The target is a putative HxlR family transcriptional regulator from Actinomycetes.

Target sequence: MTTQERTRSTPGHSEVTDPALCPTRRLLDHLGTRWTALVVKILAAWPQPEMRYSDLRRSTVGISAKMLAQTLREMEQAGLVHRRVEPTTPPRVHYSLTSKGRSLEELLVTVRSWAQENMATA

Starting minibinder: SDEEDKRLLREALRIAEELSRRIAEAIRRGENKEEIKELYEEMLAAVALAVIYVKRRKKRGTATEEEIEEVNRAVRALAESSRALDRLLQ

Here is the predicted structure of the unmutated complex.
Amino acid sequence: MTTQERTRSTPGHSEVTDPALCPTRRLLDHLGTRWTALVVKILAAWPQPEMRYSDLRRSTVGISAKMLAQTLREMEQAGLVHRRVEPTTPPRVHYSLTSKGRSLEELLVTVRSWAQENMATA
Amino acid sequence: SDEEDKRLLREALRIAEELSRRIAEAIRRGENKEEIKELYEEMLAAVALAVIYVKRRKKRGTATEEEIEEVNRAVRALAESSRALDRLLQ
């Protein structure tokens, strides 16, 4: 009884992460720290179990590399993400959501879907 | 049961409101940023639970307009708490 096999989805993350494409996005972007919520959303939607830093960087439009690195460090310290270093040359860094990070994602989705159905369209 | 969902909705809303007040006070007092983040995460969980219970009651046709408005108010309060926390963490 694992949900890991069912959490994978096809790529299509630009619509979810692009503020201009979602009219309720402004309200919902403040339902976590701005950057934490963005990173959780991107990692949760990524089709593989973990995401290379370079792919994450490319997917986080509107955040500086410095702020992304700080956000990821804070998320790791909070137990929301797991960081894995693949010892290549140069090293490859990978991120995945922990069970705590997945739980946060589920809470954010729950509130976001309600707002979309009951607040933004009214 | 529907009666239990109503009770849990009321409890979740009460907890969310209390956490909203505690966050606002913690910010005014300049309390530890990590503690305020933890309070916010608890508020998010409480608001998410309220959403779950009101959705069940809506599906049954037993949710009142007052209950729906209370949940909407809680979601707005959560967004305001998030904005306040963002300003604190800049």

Every structure and binding outcome here is a computed prediction, not a measurement.

## Variant 1: Positions 48, 52, 72 and 82

The binder gets isoleucine in place of Ala48, tryptophan in place of Ile52, and glutamate in place of both Asn72 and Ser82. On the target, Ala48 touches Leu107 and Thr110, Ile52 grazes Thr110, Asn72 hydrogen-bonds to Trp114, and Ser82 to the backbone of His30 and Gly32.

Predicted binding is far weaker than for the starting design, our initial reference. No reliable complex emerges; added bulk or buried charge could be responsible.

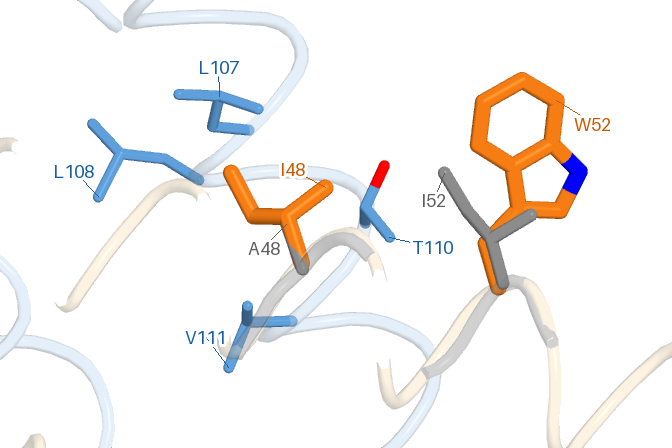
Ile48 and Trp52 overlaid on the reference pose near target Leu107 and Thr110, with old side chains gray, new ones orange and target residues blue. In every panel, a dashed line is a polar contact in that particular model; only those that persist from model to model count as bonds in the text.

## Variant 2: Positions 71 and 78

Isoleucine goes in place of Val71, which touches target Trp114, and lysine in place of Leu78, which touches target Leu31. Predicted binding weakens sharply, and the binder's placement becomes uncertain. A charge beside Leu31 is a plausible cause, though neither change is tested alone.

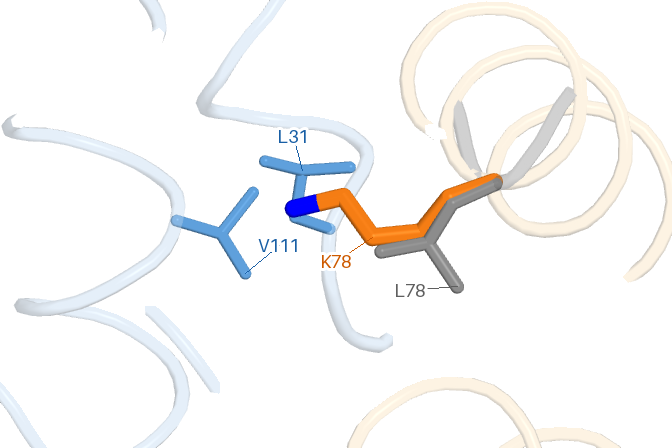
Lysine in place of Leu78, overlaid on the reference pose near target Leu31 and Val111.

## Variant 3: Positions 58 and 72

Here tyrosine stands in place of Lys58 and isoleucine in place of Asn72. The originals hydrogen-bond to target Asn118 and Trp114, respectively. The result is much weaker predicted binding with no dependable arrangement, suggesting those bonds help position the binder.

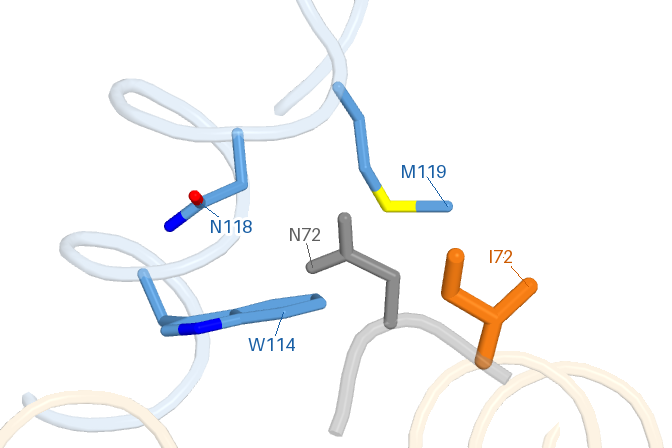
Isoleucine in place of Asn72, near target Trp114, Asn118 and Met119.

## Variant 4: Positions 34 and 51

This variant has glutamine in place of Glu34, which lacks a steady contact, and isoleucine in place of Val51, which touches target Thr110 and Trp114.

Predicted binding is about the same, so the reference stays. The binder shifts, and Ile51 and Leu78 reach target Val111 without evident benefit.

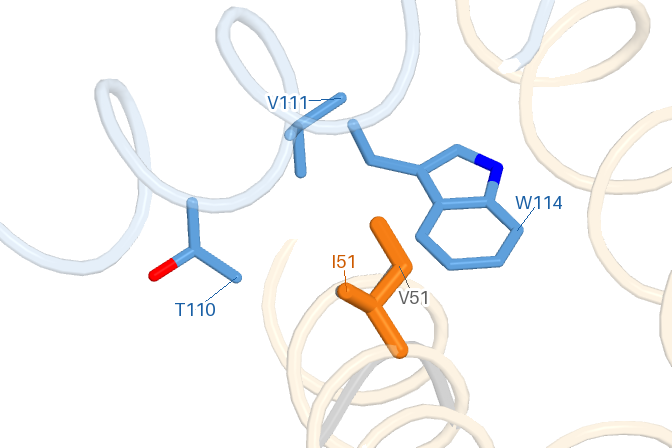
Isoleucine in place of Val51 near target Thr110, Val111 and Trp114, with the old binder overlaid on the new pose.

## Variant 5: Positions 51 and 58

Next come tryptophan in place of Val51 and valine in place of Lys58, both neighbors of target Trp114. Predicted binding is far weaker, with no convincing complex. Tryptophan may crowd the site, and valine cannot reproduce lysine's hydrogen bond to target Asn118.

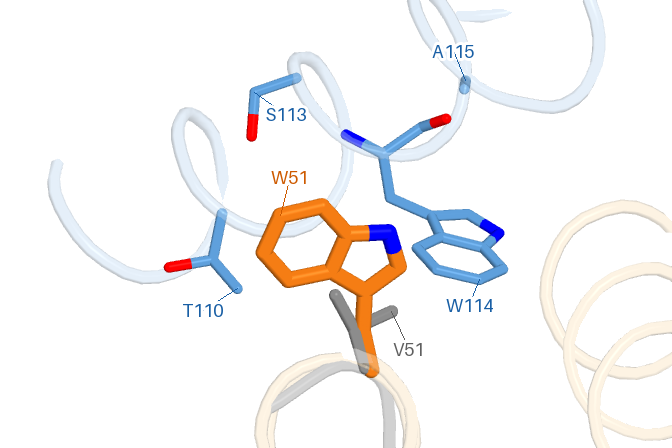
Tryptophan in place of Val51, overlaid on the reference pose near target Thr110 and Trp114.

## Variant 6: Positions 51, 55, 68 and 69

The changes are isoleucine in place of Val51, glutamate in place of Lys55, valine in place of Ile68 and arginine in place of Glu69. All the originals except Glu69 touch target Trp114.

Predicted binding becomes much weaker, leaving the fit unresolved. Since Ile51 is tolerated in variant 4, suspicion falls on the other changes.

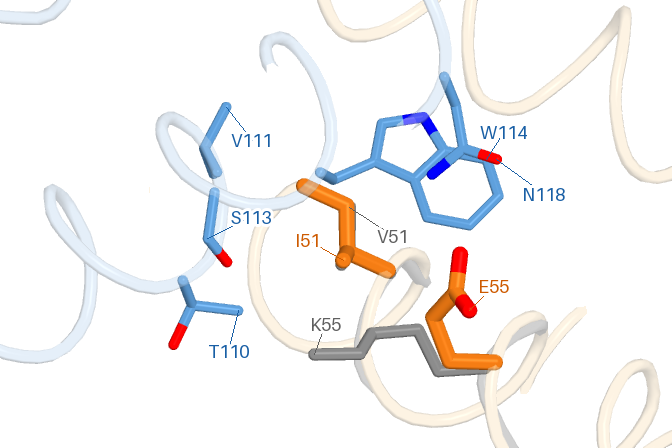
Ile51 and Glu55 overlaid on the reference pose near target Thr110, Trp114 and Asn118.

## Variant 7: Positions 34, 41, 51 and 83

Glutamine in place of Glu34 and isoleucine in place of Val51 return, joined by leucine in place of Glu41 and methionine in place of Arg83. Glu41 grazes target Lys100, and Arg83 rests on target His30.

Predicted binding is stronger, and this becomes the reference. Leu41 brushes target Leu104, while Met83 keeps the His30 contact. The returning pair is neutral by itself, so replacing charge with nonpolar surface at 41 or 83 probably contributes.

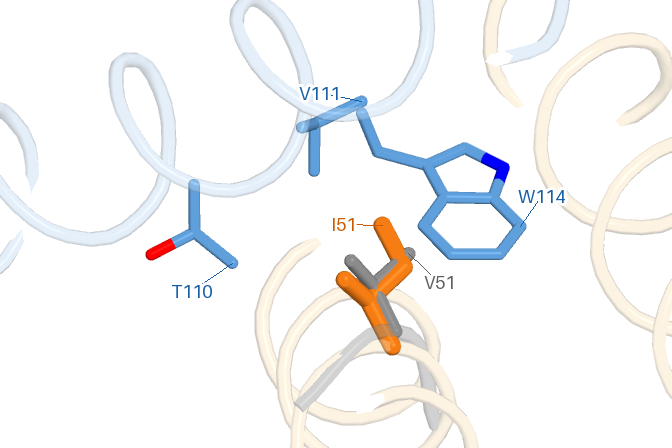
Isoleucine in place of Val51, near target Thr110, Val111 and Trp114.

## Variant 8: Position 55

The only change is valine in place of Lys55, which lies against target Trp114. Predicted binding is far weaker, with no trustworthy placement. Lysine's long carbon chain may cover the ring in a way that short, branched valine cannot.

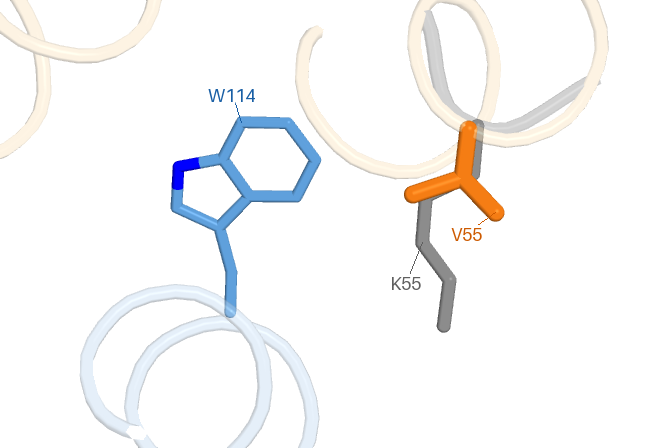
Valine in place of Lys55, overlaid on the reference pose near target Trp114.

## Variant 9: Positions 47 and 54

Tyrosine goes in place of Val47, which skims target Val111, and leucine in place of Val54, which touches target Trp114.

This pair gives much weaker predicted binding. The binder shifts; Leu54 still meets Trp114, but Tyr47 finds no steady partner. Its large ring may be hard to accommodate.

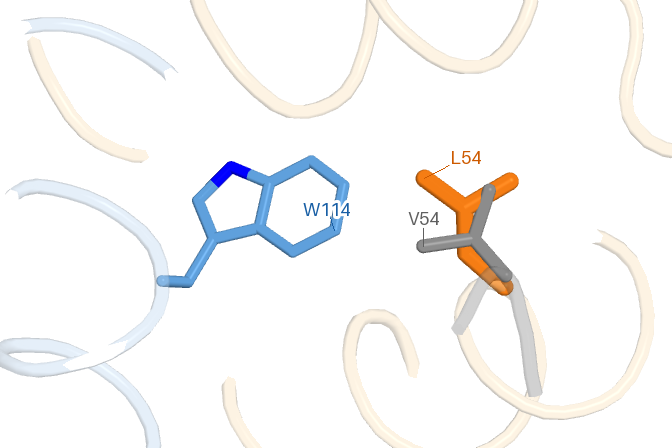
Leucine in place of Val54, beside target Trp114.

## Variant 10: Positions 48 and 52

The binder takes methionine in place of Ala48, which touches target Leu107 and Thr110, and serine in place of Ile52, which grazes Thr110.

Predicted binding is weaker. Met48 keeps alanine's partners, Ser52 has none, and Met83 reaches target Leu27. Position 48 may prefer a small residue, consistent with variant 1, but both variants also change position 52.

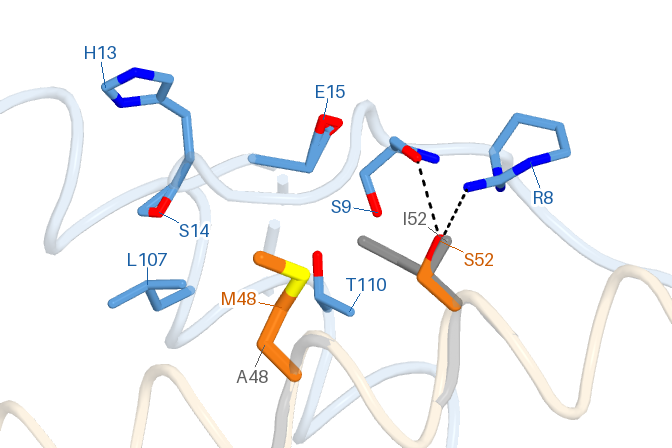
Met48 and Ser52 near target Leu107 and Thr110, with the old binder overlaid on the new pose.

## Variant 11: Position 37

Phenylalanine goes in place of Lys37, which forms a salt bridge with target Glu74.

Stronger predicted binding makes this the new reference. The ring nestles against target Thr36, Glu74, Ala78 and Leu80, while binder Gln34 gains a hydrogen bond to Glu74's backbone. This largely uncharged patch apparently rewards nonpolar packing more than a salt bridge.

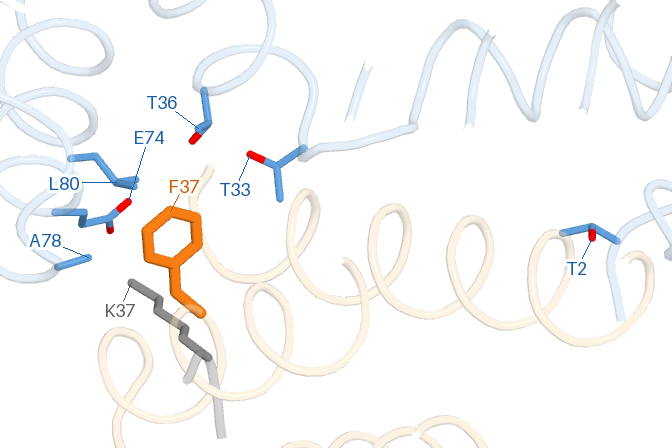
Phenylalanine in place of Lys37, near target Thr36, Glu74, Ala78 and Leu80.

## Variant 12: Positions 37, 41, 51 and 90

This variant puts glutamine in place of Phe37, methionine in place of Leu41, valine in place of Ile51 and methionine in place of Gln90. On the target, Phe37 and Leu41 share Leu80, Ile51 reaches Val111, and Gln90 grazes Met67.

Predicted binding weakens. Gln37 and Met90 make no steady contact, Met41 loses Leu80, and Val51 loses Val111. Given variant 11, removing the ring probably explains part of the decline.

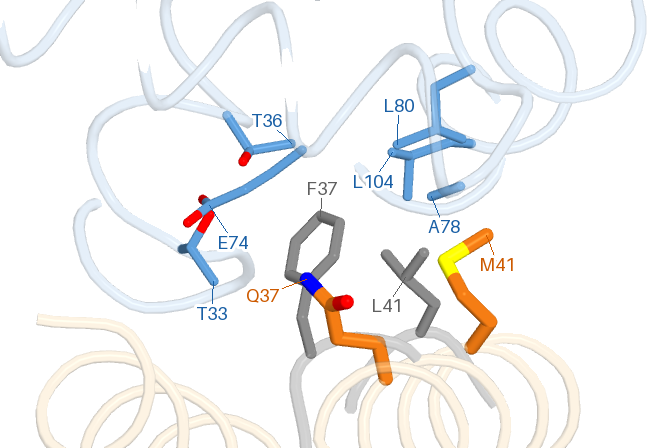
Gln37 and Met41 in the binder, near target Ala78, Leu80 and Leu104.

## Variant 13: Position 40

Serine stands in place of Tyr40, which hydrogen-bonds to the backbone of target Gly32 and touches Thr33. Predicted binding is essentially unchanged, and the reference keeps tyrosine. Ser40 has no steady contact, but Phe37 now reaches Thr33, perhaps compensating.

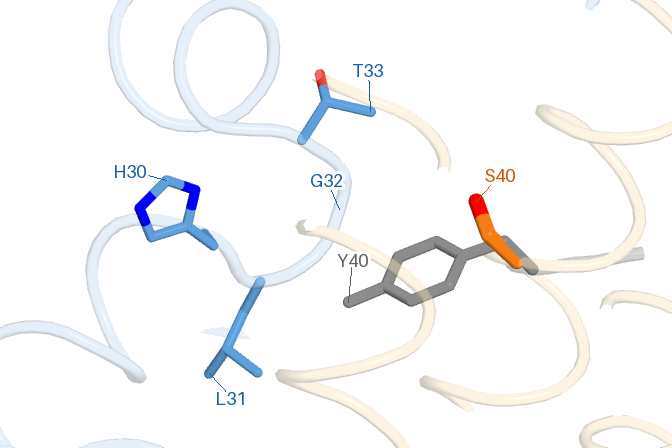
Serine in place of Tyr40, near target Gly32 and Thr33.

## Variant 14: Positions 54 and 76

Isoleucine goes in place of Val54, next to target Trp114, and leucine in place of Arg76, next to target Met119.

Predicted binding strengthens, and both changes join the reference. Each keeps its partner, although some contacts with target Glu74 and Thr33 disappear elsewhere. Better nonpolar packing is a likely reason, but the credit cannot be divided.

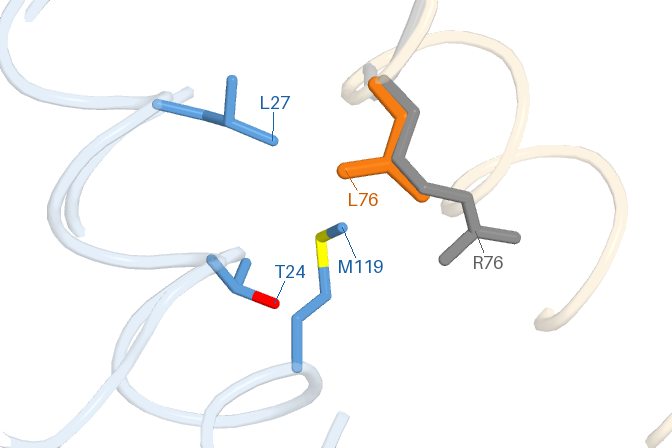
Leucine in place of Arg76, near target Thr24, Leu27 and Met119.

## Variant 15: Position 81

The binder gets threonine in place of Ser81, which has no steady target contact. Predicted binding is stronger, so Thr81 is carried forward.

Threonine has no steady partner either. Meanwhile, Ile68 leaves target Trp114 and Ser82 loses its hydrogen bond to target His30, so the contacts do not explain the gain.

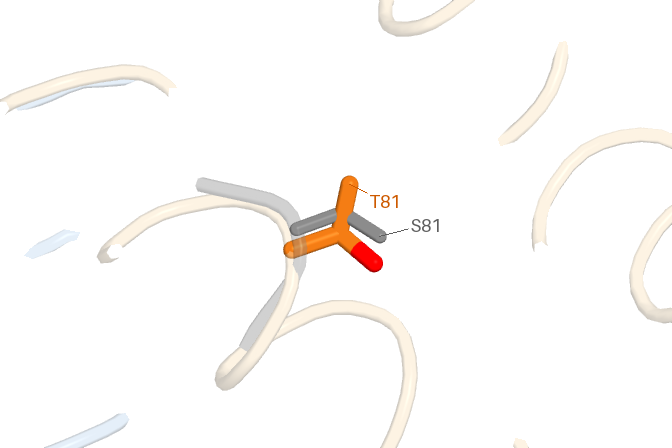
Threonine in place of Ser81, with no target residue close enough to show.

## Variant 16: Position 82

Asparagine goes in place of Ser82, which rests against target His30. Predicted binding is far weaker.

Asn82 adds hydrogen bonds to the backbone of target His30 and Gly32, but Tyr40 and Asp86 lose target Thr33, and Leu41 loses target Leu80. The larger side chain may disturb the surrounding fit.

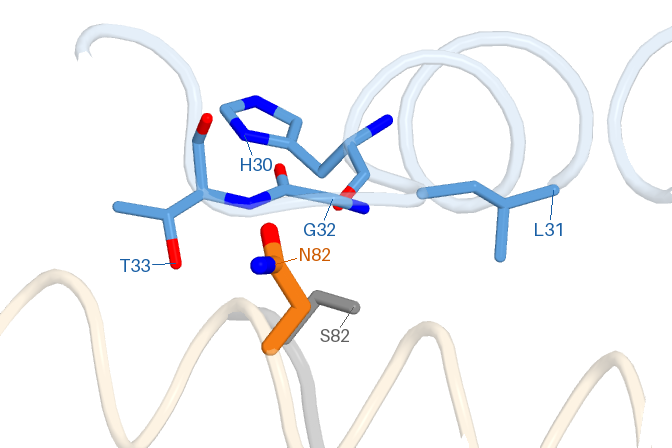
Asparagine in place of Ser82, near target His30, Gly32 and Thr33.

## Variant 17: Position 54

Leucine stands in place of Ile54, which touches target Trp114. Predicted binding hardly moves, and the reference keeps isoleucine. Leucine retains the contact, hinting that Tyr47 is the main problem in variant 9, though the surrounding design differs.

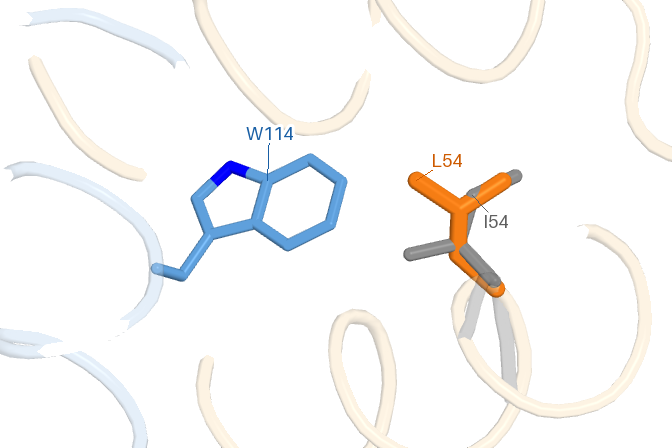
Leucine in place of Ile54, beside target Trp114.

## What the target wants

The best design is variant 15, with far stronger predicted binding than the start. It carries Gln34, Phe37, Leu41, Ile51, Ile54, Leu76, Thr81 and Met83.

Final sequence: SDEEDKRLLREALRIAEELSRRIAEAIRRGENKQEIFELYLEMLAAVALAIIYIKRRKKRGTATEEEIEEVNRAVLALAETSMALDRLLQ

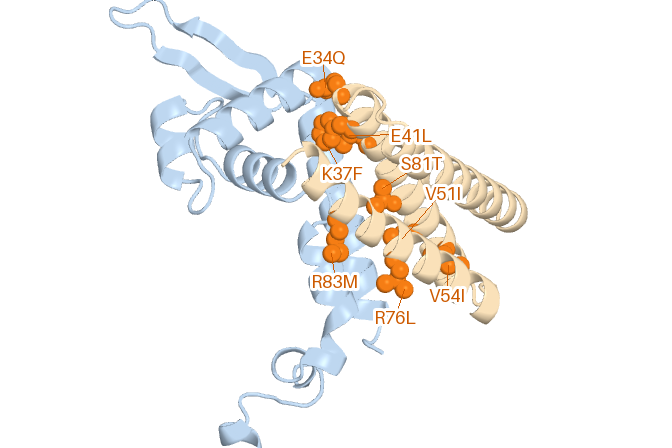
The final complex, with the target pale blue, the binder pale orange and changed side chains as orange spheres.

The predictions favor a largely nonpolar face on the binder's second and third helices. The clearest case is phenylalanine at 37, against target Thr36, Ala78 and Leu80. Leucines at 41, 44 and 78 cover further hydrophobic surface, and another at 76 meets target Met119.

Around target Trp114, the favored binder has medium aliphatic residues at 51, 54 and 71, long lysines at 55 and 58, and a hydrogen-bonding asparagine at 72. Small residues appear preferable at 82 and, less certainly, 48, while Tyr40 seems dispensable.

The predictions argue against valine at 55 and enlarging Ser82, even for extra hydrogen bonds. More tentatively, since these changes come in groups, they disfavor bulky rings at 47, 51 and 52 and charges at 72 and 78.